The target is an HdeA/HdeB family protein from Betaproteobacteria.

Target sequence: MKIVQTLFAVALLASGANAMAQKACSAGDEANASKAIDRIVSWAVLNATWKTYGHCDKGAVDDQFTEAVMRMMVDWKDAKQLAEAMKKDSEYSAFIFKHIKSPAAKDDLDDVHSRARTVCPKGYEDWCKTIADAAVPPREPPPAAPPAELKSLPPVTAPPEKK

Starting binder, an 85-residue minibinder: MDEEEEREEDRRRLEALQAEFRAFVEAGREVEARGGVSPELSARFEREQAELEAALAAGDMPRLPYRLEFLPERLRRTLEKMRGE

In silico complex, binder last:
């Protein structure tokens, strides 16, 4: 008898920053992550929240993390703290860039880009460039003009049907 | 800590946020009525209005989420951009 079972050699030895993703995110973790993310008011708390709940960074929690990252980025308070934390921890750096590049970040990109270009901390110009380069809106068409919002008369509306 | 005092303070904060939201809606409508606001900024303002309105309507007490301190600021920044157009 010779049935050769092809060994399914899954290269499970993924290089890179996979340690966070291998931890299970329970329903309790997900609920606790959501509460913790809502309370992020500083770079230190963002970093600590990521260390505790970064393994939950998917689905609805991913969008919640994106909102928190972007509100902190738009505020730009103490941006050099973020730069130093990202420099020390490449997994954290990847987490930050993931959320800047998320579709859910799109409405904040212009403000973050402006912060990085006009309020760059002295000595952090290379870091600021990486932030500004990441905060470029994707090449999407502008959102369709909303329908006439007012009862009176809408402004001139482009023909609703495009092509 | 007196639970009743804490609830009363949360109610006052929520009422203040609702008043601020109504003021933003009025200001945005006035700016749009003058013309010159890009469709992209109008759509963004509408999305941010809807997000803040939904957060206010959830009305979770006794503690307002910290994001309710940031959502009005985002809406204000968008209104400022609309006024500069």
């Amino acid at each position: 008898m010779k049935i050769v079972q092809t060994l399914f050699a899954v290269a499970l030895l993924a290089s890179g920053a996979n340690a966070m993703a291998q931890k299970a995110c329970s329903a309790g973790d997900e609920a606790n992550a959501s509460k913790a993310i809502d309370r992020i008011v500083s770079w230190a708390v963002l970093n600590a929240t990521w260390k505790t709940y970064g393994h939950c960074d998917k689905g609805a929690v991913d969008d919640q993390f994106t909102e928190a990252v972007m509100r902190m980025m738009v505020d730009w308070k103490d941006a050099k703290q973020l730069a130093e934390a990202m420099k020390k921890d490449s997994e954290y750096s990847a987490f930050i860039f993931k959320h800047i590049k998320s579709p859910a970040a799109k409405d904040d990109l212009d403000d973050v880009h402006s912060r990085a270009r006009t309020v760059c901390p002295k000595g952090y110009e290379d870091w600021c460039k990486t932030i500004a380069d990441a905060a470029v809106p994707p090449r999407e068409p502008p959102p369709a003009a909303p329908p006439a919002e007012l009862k009176s008369l809408p402004p001139v509306t482009a023909p609703p049907e495009k092509k | 800590m007196d639970e009743e005092e804490e609830r009363e303070e949360d109610r006052r904060r929520l009422e203040a946020l609702q008043a601020e939201f109504r003021a933003f809606v009025e200001a945005g409508r006035e700016v749009e009525a003058r013309g010159g606001v890009s469709p992209e900024l109008s759509a963004r303002f509408e999305r941010e209005q809807a997000e803040l309105e939904a957060a206010l309507a959830a009305g979770d007490m006794p503690r307002l989420p910290y994001r309710l301190e940031f959502l009005p600021e985002r809406l204000r920044r968008t209104l400022e951009k609309m006024r500069g157009e």

All structures and binding effects described here are model predictions, not experimental findings.

## Mutant 1: A43R+Y66P+F70I

A43R+Y66P+F70I is predicted to strongly disfavor binding to the target. In the starting binder, Tyr66 and Phe70 of helix 3 rest against the target, the first on Asp38 and Val41 and the second on Arg71. Ala43, in helix 2, makes no lasting contact. The mutant cannot be placed reliably on the target. Losing the aromatic rings is a plausible cause, but the swaps are not separated here. The starting design remains the parent sequence.

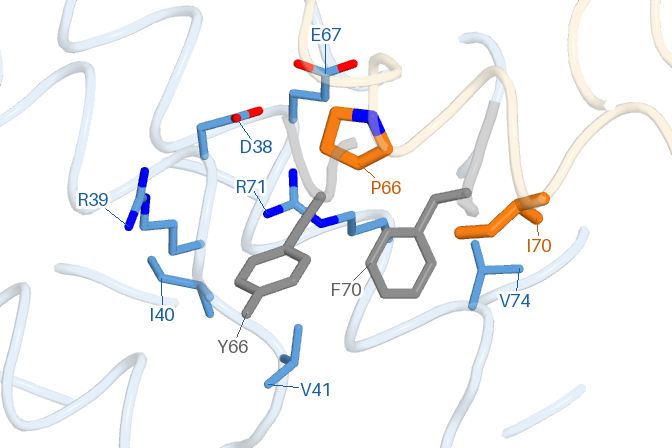
Y66P and F70I laid onto the parent's pose near target Asp38, Val41 and Arg71, with old side chains in gray, new ones in orange and target residues in blue. Dashes in these pictures mark polar contacts in a single prediction; a bond that most other predictions lack is treated as absent in the text.

## Mutant 2: Y66P

A single change is made to the binder, Y66P, and the predicted outcome is a steep decline in binding. Again no trustworthy pose emerges, so this swap alone is enough to unsettle the starting design. Proline has less reach than tyrosine and restricts the backbone, which, in this sequence, may leave it unable to replace the ring against target Asp38 and Val41. The swap is discarded.

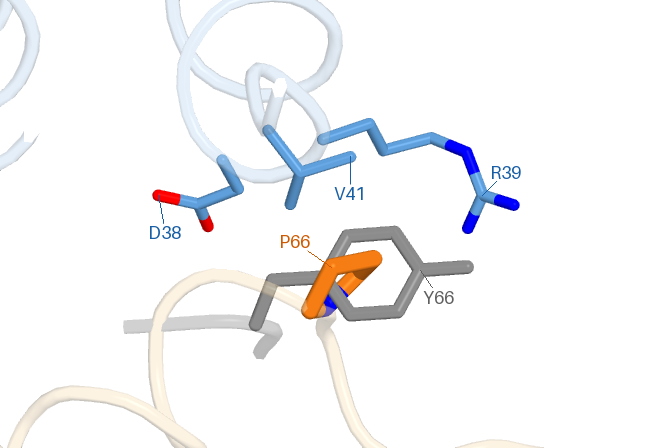
Y66P beside target Asp38, Arg39 and Val41.

## Mutant 3: E48N

For the binder carrying E48N, predicted association with the target is favored over the parent sequence. Glu48, in helix 2, holds a negative charge close to the target's Asp107. The shorter, neutral Asn48 only grazes that residue. The gain probably comes from relieving repulsion while keeping a polar side chain, and E48N is carried forward.

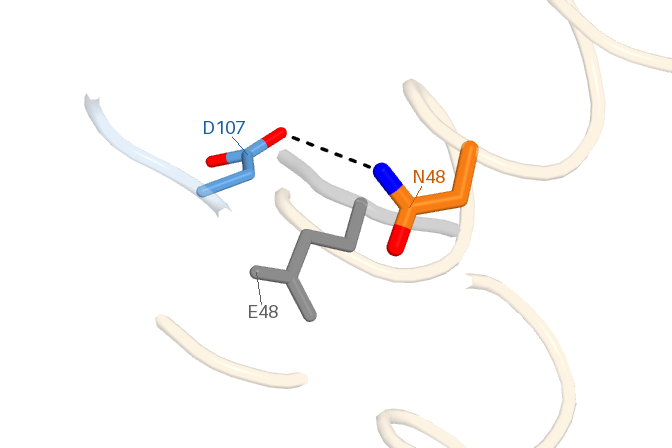
E48N next to target Asp107.

## Mutant 4: E51Q+A58E

The E51Q+A58E variant is a keeper, predicted to bind the target better. Binder Glu51, in helix 2, sits near the like-charged Glu67 of the target, whereas Gln51 makes no stable contact. Position 58 stays out of the interface, and the backbone of binder Tyr66 gains a hydrogen bond to target Asp38. Removing another repulsion is the likeliest explanation, although neither swap is tested alone. Both join the parent sequence.

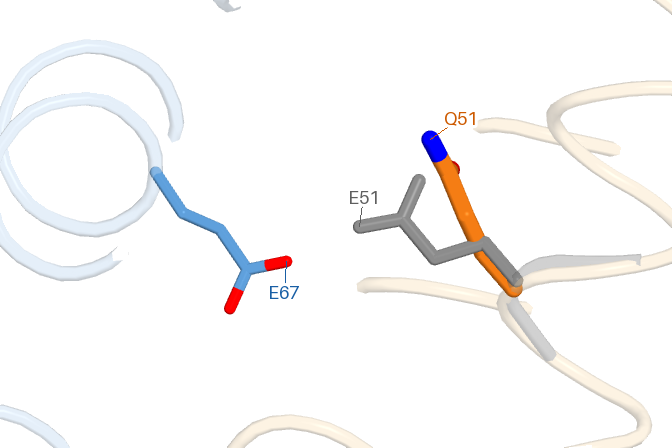
E51Q near target Glu67.

## Mutant 5: N48L+Q49L+L64H+Y66P

On this prediction, N48L+Q49L+L64H+Y66P would make binding much weaker. In the current parent, Asn48 hydrogen-bonds to target Asp107, which a leucine side chain cannot do, and Tyr66 lies against target Asp38, Val41 and Arg71. Binder Leu64 just brushes target Arg39, and Gln49 has no regular partner. The mutant has no dependable pose and is set aside. Changes at 48 and 66 are the natural suspects, but the blame cannot be divided.

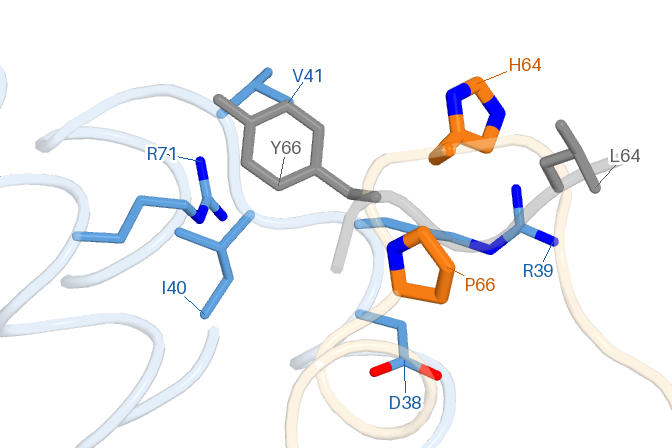
Y66P and L64H beside target Asp38, Arg39, Val41 and Arg71.

## Mutant 6: R47V

R47V, within the binding region of helix 2, strongly disfavors predicted binding. Binder Arg47 forms a salt bridge with target Asp107 and leans on target Lys106, despite their shared positive charge. Valine is short and uncharged, and with it the complex is no longer modelled with confidence. The salt bridge appears to be worth more than any repulsion from the lysine costs, so Arg47 stays.

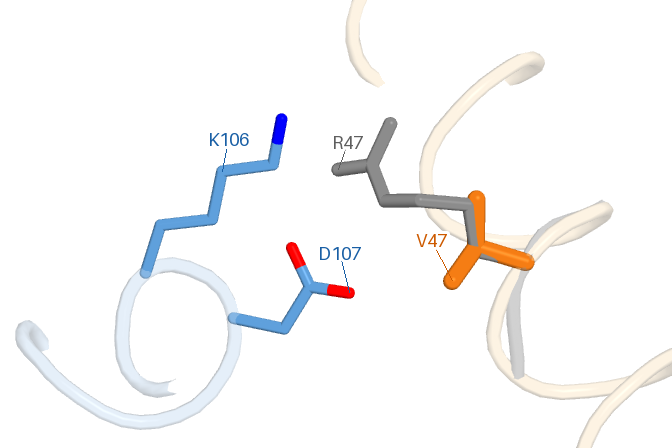
R47V laid onto the parent's pose, with target Lys106 and Asp107.

## Mutant 7: R44L+L64V

The binder next receives R44L+L64V, and the computed outcome is a sharp decline in binding. Arg44, about a turn from Arg47 along helix 2, lies against target Asp107 and pairs with target Asp110. Binder Leu64 has only a glancing contact with target Arg39. No reliable pose is found, and the parent is retained. Putting a hydrophobic residue among carboxylates seems the more damaging swap, though this pair cannot show that.

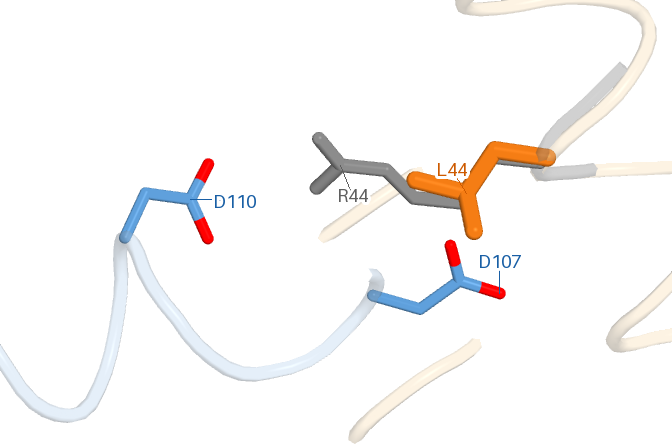
R44L laid onto the parent's pose, with target Asp107 and Asp110.

## Mutant 8: R44E+Y66P+R67K+F70I

For the binder carrying R44E+Y66P+R67K+F70I, modelled association is heavily disfavored relative to the parent sequence. Every swap hits an interface residue. The charge at 44 is reversed beside target Asp107 and Asp110, and the rings at 66 and 70, which both touch target Arg71, are removed. Lysine keeps the charge of binder Arg67, the salt-bridge partner of target Glu67, but changes its shape. The mutant lacks a credible pose, no single cause can be picked out, and nothing is kept.

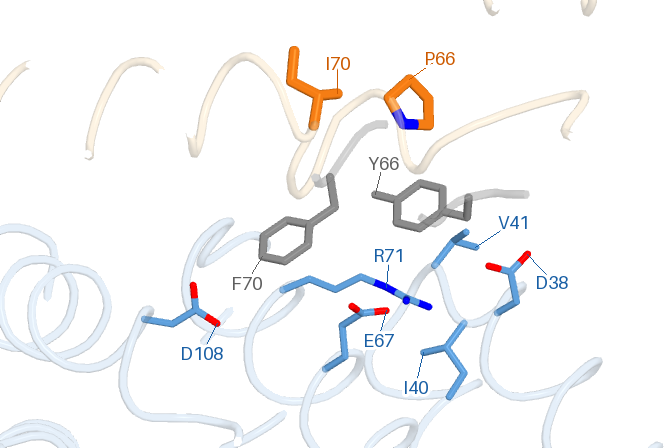
Y66P and F70I laid onto the parent's pose, with target Asp38, Val41, Glu67 and Arg71.

## Mutant 9: Y66F+F70L

The Y66F+F70L variant is one to drop, predicted to bind the target far worse. The binder shifts on the target. Phe66 still hydrogen-bonds through its backbone to target Asp38 and touches Ile40, Val41 and Arg71. Leu70 keeps the contact with target Arg71 but loses the one that Phe70 makes with target Glu67. A smaller side chain at 70 may cover this surface less well, but such modest contact changes do not fully explain so large a loss.

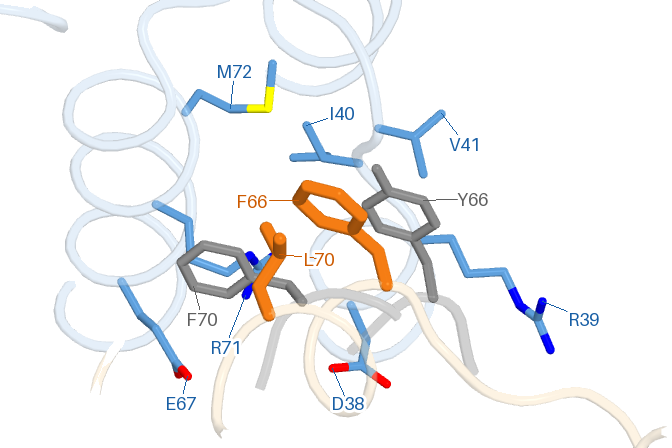
Y66F and F70L among target Asp38, Ile40, Val41, Glu67 and Arg71.

## Mutant 10: V37T+N48L+L64Q+E80A

By this prediction, V37T+N48L+L64Q+E80A would weaken binding greatly. Binder Val37, in a loop, and Glu80, in helix 3, have no lasting target contacts, and Leu64 is marginal. The clearest thing sacrificed is the hydrogen bond from Asn48 to target Asp107. The mutant cannot be positioned with confidence and is rejected. Both mutants with Leu48 fare badly, which suggests a polar preference there, but each carries other swaps.

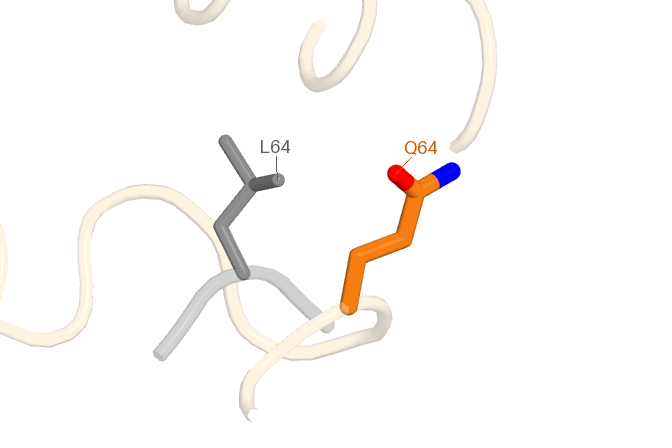
L64Q laid onto the parent's pose, with no target residue close enough to be drawn.

## Mutant 11: Y66P+P72L+G84A

Y66P+P72L+G84A is predicted to favor binding to the target. The pose shifts, and Pro66 settles against target Arg39 and Val41, giving up Tyr66's hydrogen bond to Asp38 and its contact with Arg71. Binder positions 72 and 84 do not engage the target before or after.

Y66P alone is very harmful in the starting design, so its effect evidently depends on context. Leucine and alanine suit a helix better than proline and glycine, and they may reshape or steady helix 3 so that Pro66 fits. The swaps inherited from earlier mutants could also contribute. All three new swaps are carried forward.

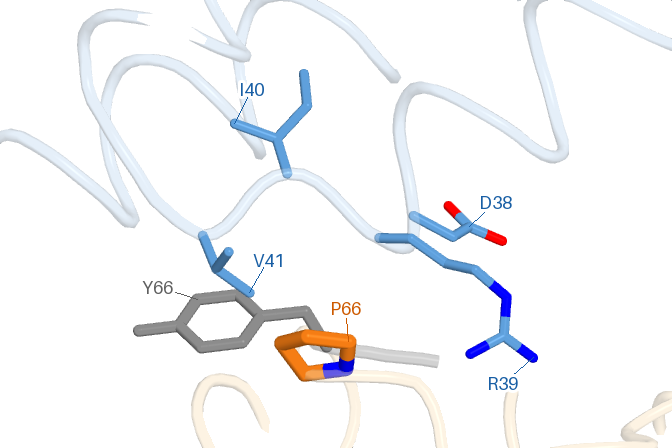
Y66P with the old binder laid onto the new pose, beside target Asp38, Arg39 and Val41.

## Mutant 12: E6R+F24I+P65G+E73S

The swaps E6R+F24I+P65G+E73S are made, and the predicted outcome is an improvement in binding. None of the new residues holds a contact with the target, and Gly65 gives up the light touch of Pro65 on target Asp38 and Arg39. The pose moves again, however. Binder Arg63 now lies along target Lys35 and forms a salt bridge with Asp38, which binder Leu64 also contacts.

Glycine may free the backbone to bring these neighbors into play, and replacing glutamates makes the binder less negative toward an acidic surface. No individual swap can be credited, and the whole set enters the parent sequence.

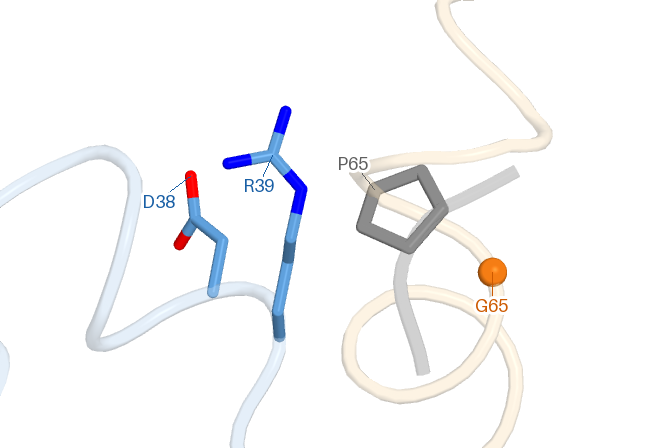
P65G near target Asp38 and Arg39.

## Mutant 13: P66I+F70M+R74Q+R77E

For the binder carrying P66I+F70M+R74Q+R77E, predicted association is strongly disfavored relative to the parent sequence. These swaps run along the contact face of helix 3. In the parent, Pro66 touches target Val41, and Phe70 nestles among target Glu67, Met70, Arg71 and Val74. Binder Arg74 and Arg77 form salt bridges with target Asp108 and Asp111, respectively. Altering the packing while neutralizing one charge and reversing another probably removes too much at once. No convincing pose remains, and the parent stands.

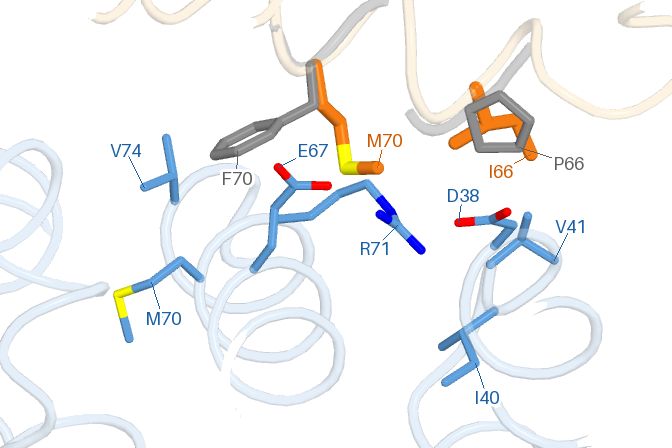
F70M and P66I laid onto the parent's pose, with target Val41, Glu67, Met70, Arg71 and Val74.

## Mutant 14: R44E+R47A

The R44E+R47A variant is dropped, with far worse computed binding. In the parent, Arg44 hydrogen-bonds to the backbone of target Asp107 and bridges to Asp110 and Asp111. Glu44 loses these interactions and presses a negative charge against Asp107, while Ala47 no longer reaches that residue. Binder Lys81 also loses its salt bridge to target Asp111. New contacts, from binder Arg67 to target Asp38 and from Phe70 to target Asp108, apparently cannot offset the loss of positive charge at the acidic patch.

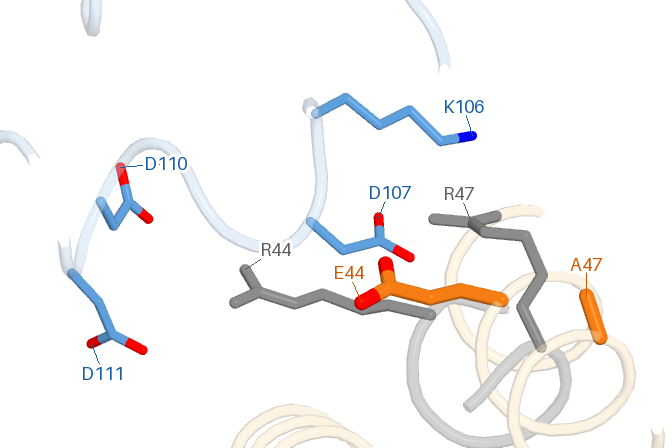
R44E and R47A facing target Lys106, Asp107, Asp110 and Asp111.

## Mutant 15: R44K+R67K+R77Q

As modelled, R44K+R67K+R77Q would make binding much weaker. Lys44 still touches target Asp107 but reproduces neither arginine's hydrogen bond nor its salt bridges. Gln77 only skims target Asp111, and binder Lys81 loses its pairing there too. Lys67 keeps the bridge to target Glu67 and adds one to Asp38, while binder Phe70 trades target Glu67 for Asp108. The contacts point to 44 and 77, and suggest that arginine's broad guanidinium group matters beyond its charge. The swaps are discarded together.

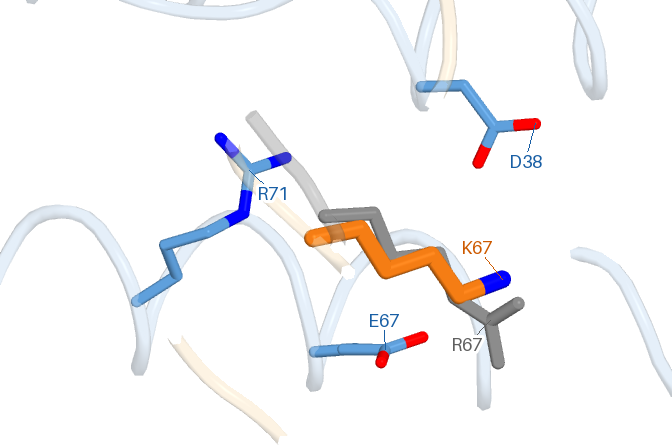
R67K with target Asp38, Glu67 and Arg71.

## Mutant 16: L71K

L71K, in helix 3, has an essentially neutral influence on predicted binding. Leu71 hardly contacts target Glu67, whereas Lys71 forms a salt bridge with it, as binder Arg74 now does too. Binder Pro66 and Phe70 gain contacts with target Arg71 and Asp108, respectively. Meanwhile, binder Leu64 loses its packing against target Asp38, and Arg67 its packing against Glu67. Gains and losses seem to cancel, perhaps because Glu67 already has a positive partner. The parent keeps Leu71.

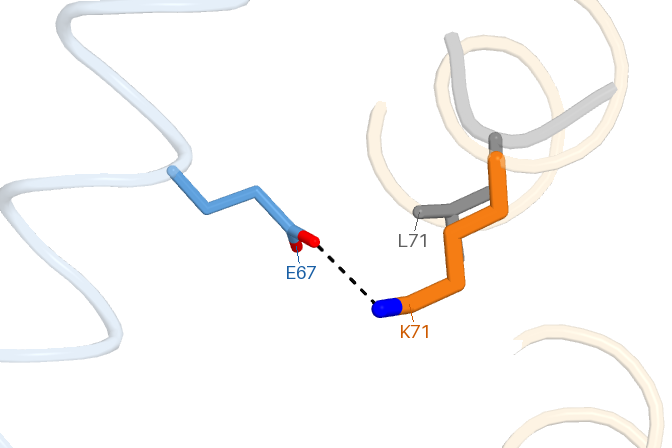
L71K beside target Glu67.

## Mutant 17: R44L

One change is made, R44L, and the expected outcome is a large decline in binding. Leu44 still rests on target Asp107, but it cannot hydrogen-bond to that residue's backbone or pair with Asp110 and Asp111. Binder Asn48 loses its hydrogen bond to Asp107 as well. With the swap now isolated, nonpolar contact looks like a poor substitute for arginine's polar network, and Arg44 is retained.

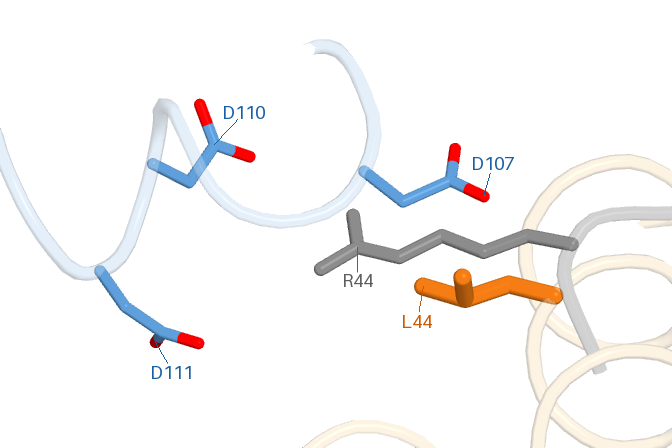
R44L facing target Asp107, Asp110 and Asp111.

## Mutant 18: R44Q

For the binder carrying R44Q, predicted association is disfavored relative to the parent sequence, though less severely than with leucine. Gln44 touches target Asp107 without arginine's hydrogen bond or salt bridges. Binder Lys81 loses its bridge to target Asp111, while Phe70 gains contact with Asp108. A polar amide is probably easier to accommodate among carboxylates than a hydrocarbon, but it cannot balance their charge. The swap is not kept.

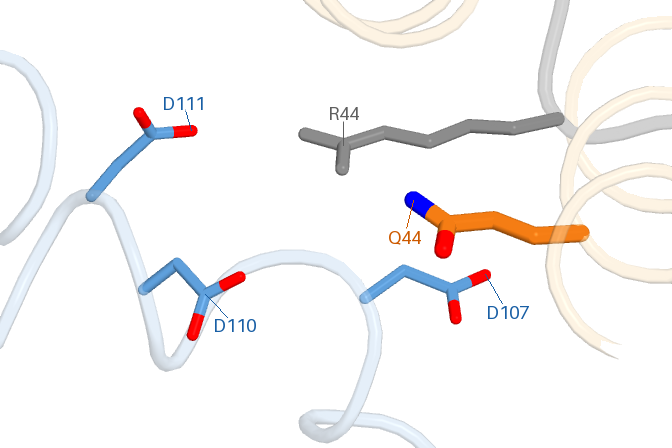
R44Q facing target Asp107, Asp110 and Asp111.

## What this target wants

The best design overall is mutant 12, which carries E6R+F24I+E48N+E51Q+A58E+P65G+Y66P+P72L+E73S+G84A. It has a confidently modelled interface and is predicted to bind far better than the starting design.

Final binder: MDEEERREEDRRRLEALQAEFRAIVEAGREVEARGGVSPELSARFERNQAQLEAALAEGDMPRLGPRLEFLLSRLRRTLEKMRAE

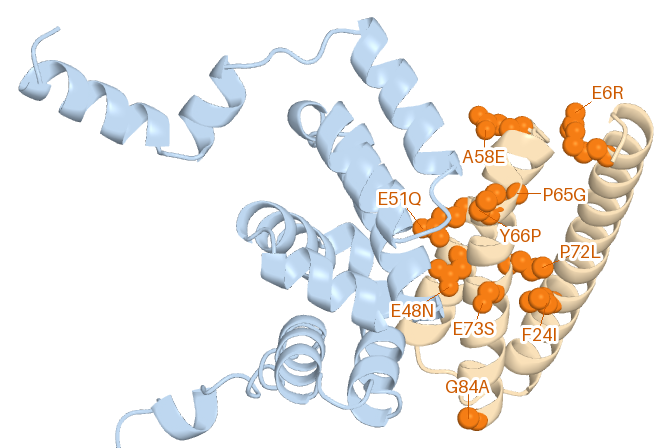
The whole final complex, with the target in pale blue, the binder in pale orange and side chains that differ from the start as orange spheres.

Above all, the predictions favor positive side chains facing the target's Asp107, Asp108, Asp110 and Asp111. The evidence is firmest for arginine at binder positions 44 and 47, where every single swap tried lowers predicted binding. Binder Arg74, Arg77 and Lys81 extend this network, although none is tested alone. Neutral polar residues are favored at 48 and probably at 51, where glutamate meets a like charge. Binder Glu40 still lies near target Asp107, an untested repulsion.

Along helix 3, the predictions favor keeping Phe70 against target Glu67, Met70, Arg71 and Val74, though its replacements all come with other swaps. Binder Arg67 pairs with target Glu67, and an extra lysine at 71 brings no net gain. Binder Arg63 and Leu64 engage target Asp38, while Pro66 covers Val41, an arrangement that emerges only alongside other swaps, including those at 65 and 72.

The changes to avoid are acidic or hydrophobic residues facing the aspartate cluster, loss of the arginines that reach it, and moving Pro66 into another sequence without the swaps that accompany it.